# Nanobody design against a DUF5678 domain-containing protein

The target is a DUF5678 domain-containing protein from Candidatus Bathyarchaeota, or possibly one domain of it. Its site is largely helical, mixing hydrophobic and charged side chains. The binder is a 124-residue nanobody with three variable loops, CDR1 to CDR3. All structures and binding outcomes here are computed predictions, not experimental measurements.

Target: MYVIITLHRESEIMDDSQILEILKRVEKDSRWLSENYEEIQSKYEGKIIAIKDSQIICEGNTMDEVLNKLEKKGENISFLLIESIPPKDVSFIL

Starting nanobody: QVQLVESGGGLVQAGGSLRLSCAASERKVRIFIMGWFRQAPGKEREFVAAIVLSSGATDYADSVKGRFTISRDNNKNTISLQMNSLKPEDTAVYYCAAYSEKRQGGYPINYYHWGQGTQVTVSS

Numbering runs sequentially along each chain rather than following an antibody scheme. Every change is to the nanobody, and each round is compared with the working design, the best so far. Initially, the nanobody lies along the target helix bearing D16, I19, L20, L23, K24 and E27.

## Round 1: D59S + R103I

D59 in CDR2 rests on target L20 and forms a salt bridge with target K24, while R103 in CDR3 has no steady partner. The pair is computed to be unfavorable and is dropped. No reliable pose emerges, but serine's inability to form the salt bridge may be responsible.

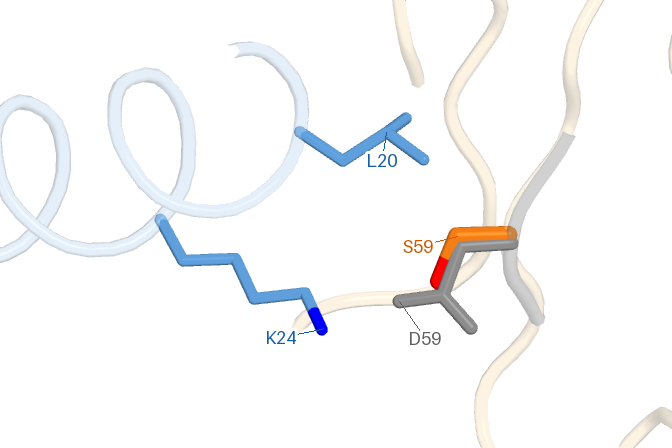
D59S overlaid on the earlier pose near target L20 and K24, with the old side chain gray, the new one orange and target residues blue. In every panel, a dashed line is a polar contact in that particular model; only those that persist from model to model count as bonds in the text.

## Round 2: G35T + G105L + Y107D

G35 in CDR1 grazes target L23. In CDR3, G105 has no lasting contact and Y107 lies against target L67. Together the changes are computed to be strongly unfavorable, leaving the placement uncertain. Filling either glycine position could cause crowding, and aspartate is a poor partner for leucine.

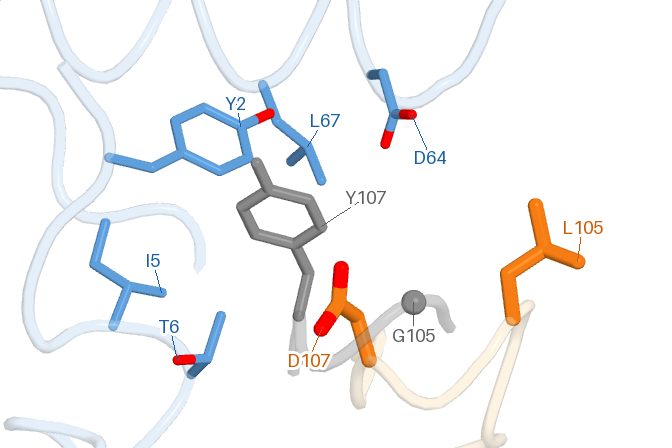
Y107D and G105L overlaid on the earlier pose, with target Y2, I5, T6, D64 and L67.

## Round 3: D59F + Y112S

D59 pairs with target K24, and Y112 in CDR3 covers target L23, V26 and E27. This variant is computed to be highly unfavorable, with no dependable binding geometry. Removing both a charge pair and a broad packing surface probably costs too much.

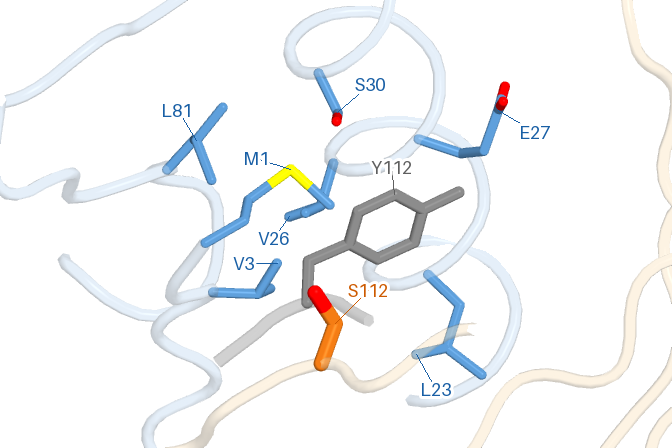
Y112S with target L23, V26, E27, S30 and L81.

## Round 4: Q104Y + Y112L

Q104 in CDR3 lacks a steady partner, whereas Y112 lies across target L23, V26 and E27. The combination is computed to be favorable and becomes the working design. Y104 packs against target M63, D64 and L67 and hydrogen-bonds to D64, while L112 retains target V26 and E27. Either the added surface or a better fit at 112 could explain the gain.

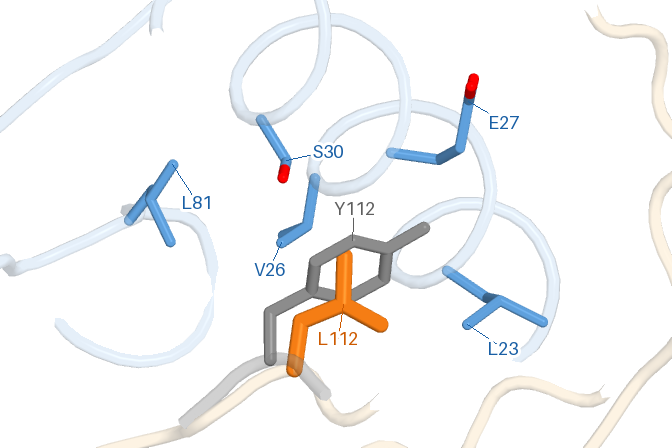
Y112L with target L23, V26, E27, S30 and L81.

## Round 5: I51P + V52T

In CDR2, I51 brushes target L20 and V52 sits on target I19 and L20. The computed effect is very unfavorable, and no credible pose remains. Proline may distort the backbone, while threonine brings a hydroxyl to a hydrophobic patch.

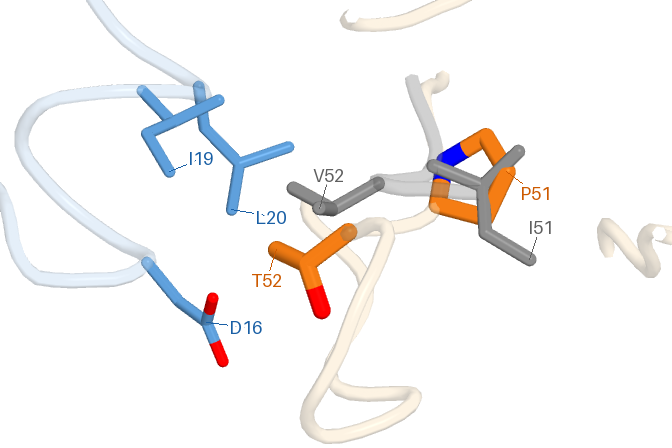
V52T and I51P overlaid on the earlier pose, with target D16, I19 and L20.

## Round 6: Y99V + N110H

Y99 in CDR3 packs against target I22 and V26, and both it and N110 hydrogen-bond to the backbone of target S78. The pair is computed to be about neutral and is not kept. The pose shifts: V99 meets target L23, and H110 makes a backbone-to-backbone hydrogen bond with target I5. New contacts apparently offset lost ones.

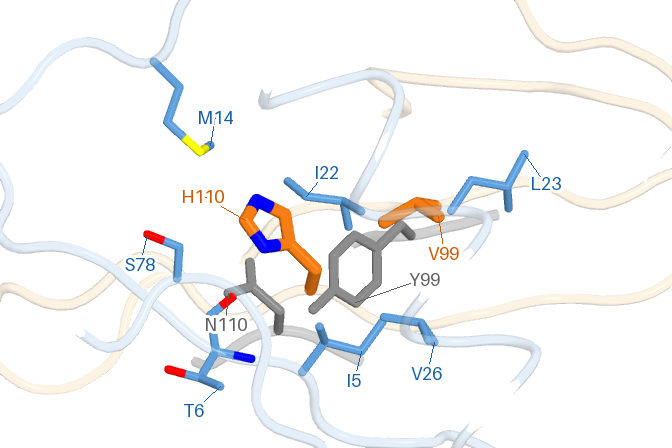
N110H and Y99V with target I5, I22, L23, V26 and S78.

## Round 7: I33V + Y99R

I33 in CDR1 touches target I19, L20 and L23, while Y99 reaches target I22, V26 and S78. These changes are computed to be favorable, and both carry forward. V33 gives up target L20. R99 preserves the tyrosine's contacts and adds a hydrogen bond to the backbone of target L80. Arginine may fit because its stem can pack while its tip donates to carbonyls, although the valine could also contribute.

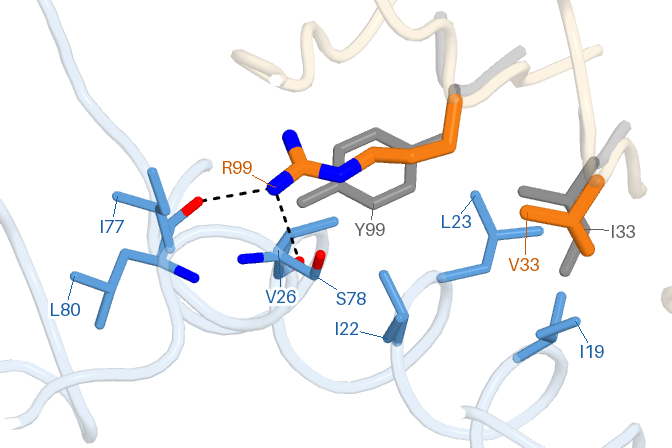
Y99R and I33V with target I19, I22, L23, V26, S78 and L80.

## Round 8: G35K + R99L + G106I

G35 lightly touches target L23, R99 bonds to the target backbone at S78 and L80, and G106 in CDR3 skims target H8. The set is computed to be strongly unfavorable, without a trustworthy pose. Leucine cannot make arginine's side-chain hydrogen bonds, but valine was tolerated at 99 in round 6, so crowding at the glycines is also plausible.

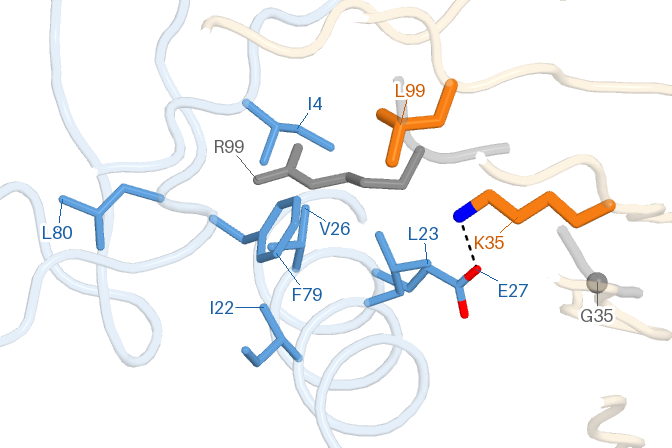
R99L and G35K with target I22, L23, V26, E27 and L80.

## Round 9: I51F + N110L

I51 lies at the edge of target L20, and N110 packs against and hydrogen-bonds to target S78. Replacing both is computed to be very unfavorable. With no settled pose the cause is unclear, though phenylalanine may be too bulky for the base of CDR2.

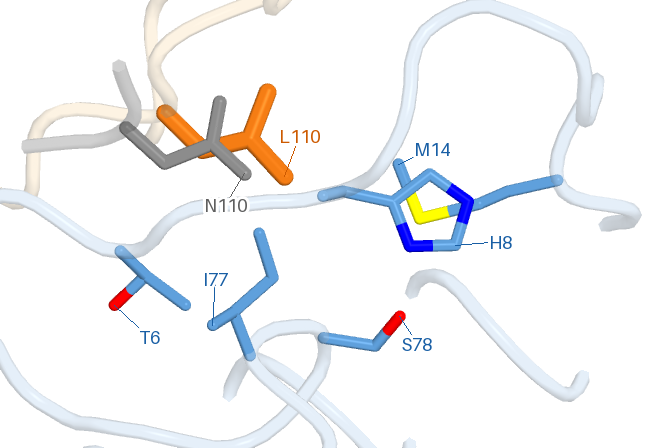
N110L with target T6, H8, M14, I77 and S78.

## Round 10: G35F + R103L

G35 only just reaches target L23, and R103 has no stable contact. This pair is computed to be highly unfavorable, and the nanobody finds no clear placement. Threonine, lysine and phenylalanine at 35 have each accompanied a large loss, suggesting little room for a side chain.

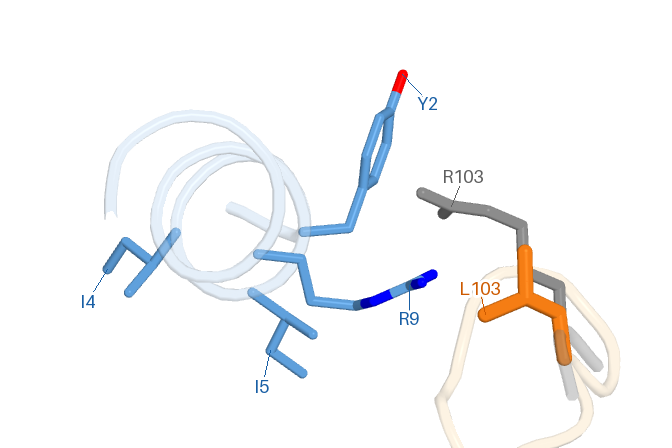
R103L with target Y2, I4, I5 and R9.

## Round 11: R103T + N110P

R103 remains without a partner, while N110 bonds to target S78. The result is computed to be favorable, so the working design takes both changes. T103 is also unengaged, but P110 packs against target I77, and nanobody L112 gains target L81. Proline may hold CDR3 in a useful shape, making the former hydrogen bond dispensable.

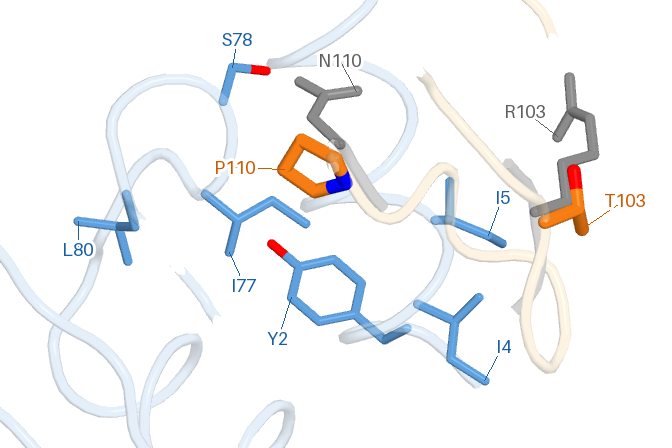
N110P and R103T with target I4, I5, I77, S78 and L80.

## Round 12: D59E + Y107H

D59 contacts target L20 and K24. Y107 now lies on target V3, I4 and L7 and hydrogen-bonds to the I4 backbone. The changes are computed to make little difference and are set aside. E59 keeps both the packing and the salt bridge, while H107 moves to target L67. Charge seems to matter more than length at 59.

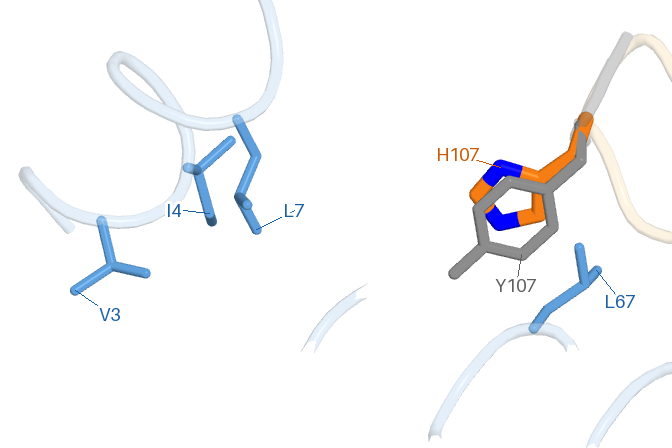
Y107H with target V3, I4, L7 and L67.

## Round 13: E101P + Y107I

E101 in CDR3 grazes target S11, and Y107 rests on target V3, I4 and L7. The computed outcome is roughly neutral, so the working design stands. P101 has no steady contact, and I107 meets target V3 and M63. Position 107 appears able to trade partners at little cost.

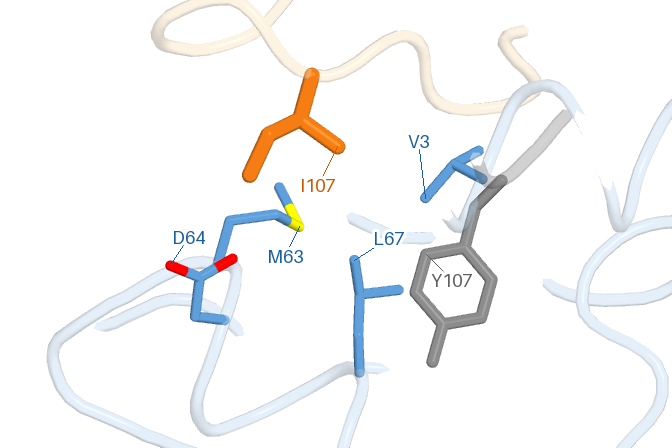
Y107I, with the old binder overlaid on the new pose, near target V3, M63, D64 and L67.

## Round 14: F32I + A57K + T103L

F32 in CDR1 touches target I19, A57 in CDR2 touches target D16, and T103 has no fixed partner. The trio is computed to be favorable and is adopted. I32 keeps target I19, K57 packs against target D16 and L20, and L103 stays unengaged. Lysine's longer reach and positive charge near an aspartate may help, though no salt bridge is seen. Leucine is evidently acceptable at 103 here, casting further suspicion on G35F in round 10.

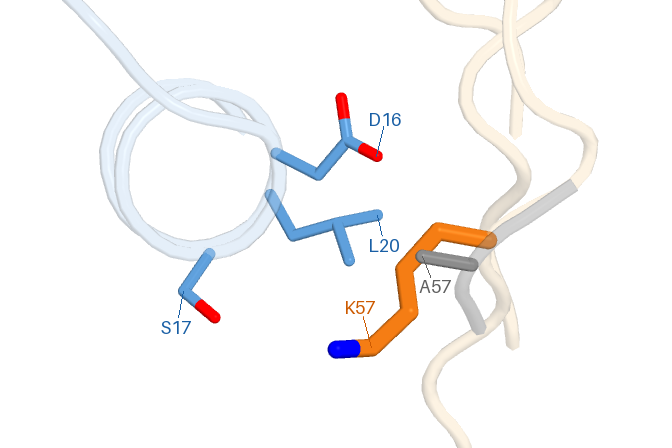
A57K with target D16, S17 and L20.

## Round 15: T58I + D59Y

T58 in CDR2 brushes target L20, beside the salt bridge from D59 to target K24. This combination is computed to be unfavorable. I58 makes no lasting contact. Y59 packs against target D16 and L20 and hydrogen-bonds to the target S17 backbone, but these contacts seem not to repay the lost charge pair.

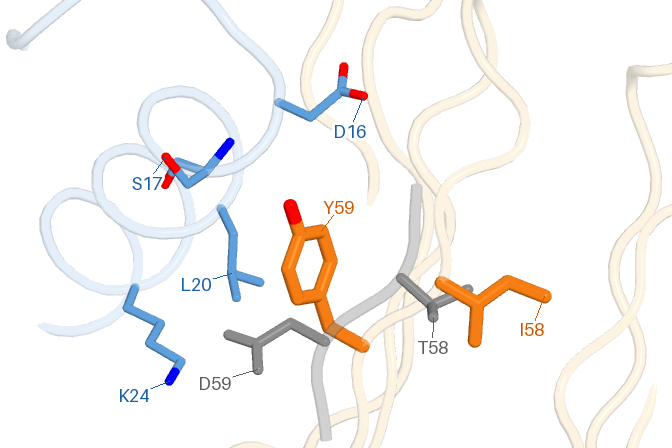
D59Y and T58I with target D16, S17, L20 and K24.

## Round 16: T58I + Y104S

T58 is marginal to target L20, whereas Y104 engages target M63, D64 and L67. The pair is computed to be essentially neutral and is not retained. I58 still skims target L20, and S104 just reaches target M63. The tyrosine's contacts thus look dispensable, and the tolerance of I58 points to D59Y as the likelier liability in round 15.

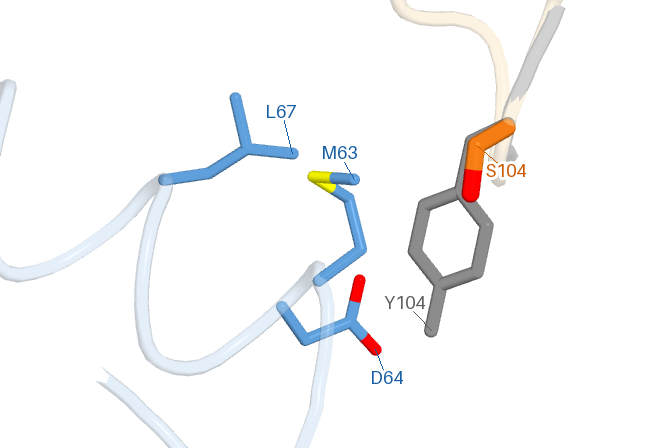
Y104S with target M63, D64 and L67.

## Round 17: D59S + L112V

D59 pairs with target K24, and L112 sits against target V26 and L81. Shortening both is computed to be unfavorable. V112 keeps the same partners, while S59 holds target L20 but loses the salt bridge. That loss is the likelier cause, since every variant lacking an acid at 59 has fared worse.

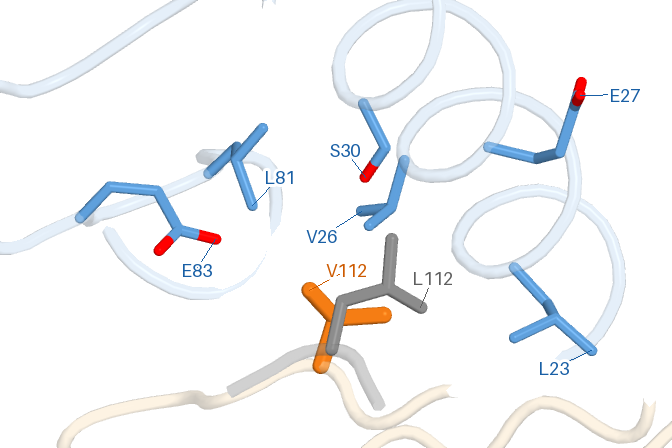
L112V with target L23, V26, E27, S30 and L81.

## Round 18: Y104Q + L112F

Y104 contacts target M63, D64 and L67, and L112 contacts target V26 and L81. These changes are computed to be unfavorable and are dropped. Q104 has no steady partner. F112 spreads over target L23, V26, E27 and S30 but leaves L81, and nanobody I109 and P110 lose target I77 and I82, respectively. Since serine was tolerated at 104, the larger ring at 112 may be disturbing CDR3 packing.

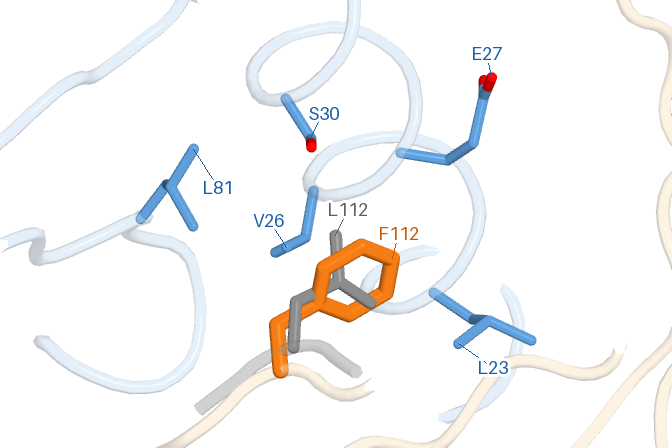
L112F with target L23, V26, E27, S30 and L81.

## The final design

The best design comes from round 14 and differs from the start by F32I + I33V + A57K + Y99R + R103L + Q104Y + N110P + Y112L. Its predicted binding is far more favorable, and its interface is modelled with confidence.

Final nanobody: QVQLVESGGGLVQAGGSLRLSCAASERKVRIIVMGWFRQAPGKEREFVAAIVLSSGKTDYADSVKGRFTISRDNNKNTISLQMNSLKPEDTAVYYCAARSEKLYGGYPIPYLHWGQGTQVTVSS

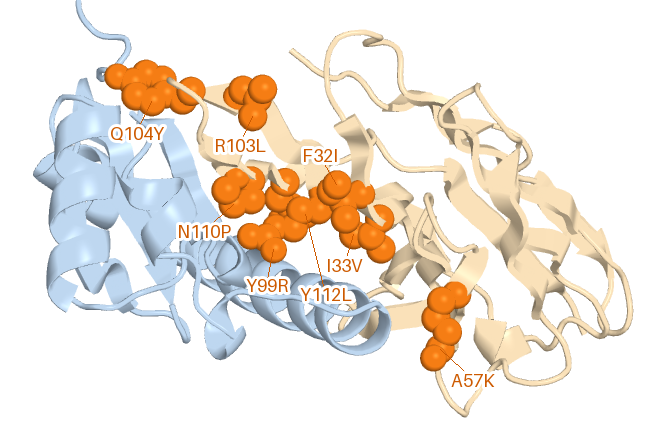
The final complex, with the target pale blue, the nanobody pale orange and side chains that differ from the start as orange spheres.

## What this target wants from a binder

The predictions favor hydrophobic cover for target I19, L20 and L23, supplied by nanobody I32, V33, F37 and V52. Polar partners flank this patch: an acid at nanobody 59 pairs with target K24, S55 hydrogen-bonds to target D16, and K57 packs beside it. In the framework, never varied here, E44 and R45 pair with target R31 and E27, respectively.

In CDR3, the predictions favor arginine at 99 to reach the target backbone at S78 and L80, proline at 110 against target I77 and I82, and a medium aliphatic side chain at 112 against target V26 and L81. Positions 103, 104 and 107 appear more forgiving.

They argue against removing the negative charge at 59, replacing G35, putting proline or phenylalanine at 51, or using a very small or aromatic residue at 112. Because changes always came in groups, each preference remains an inference.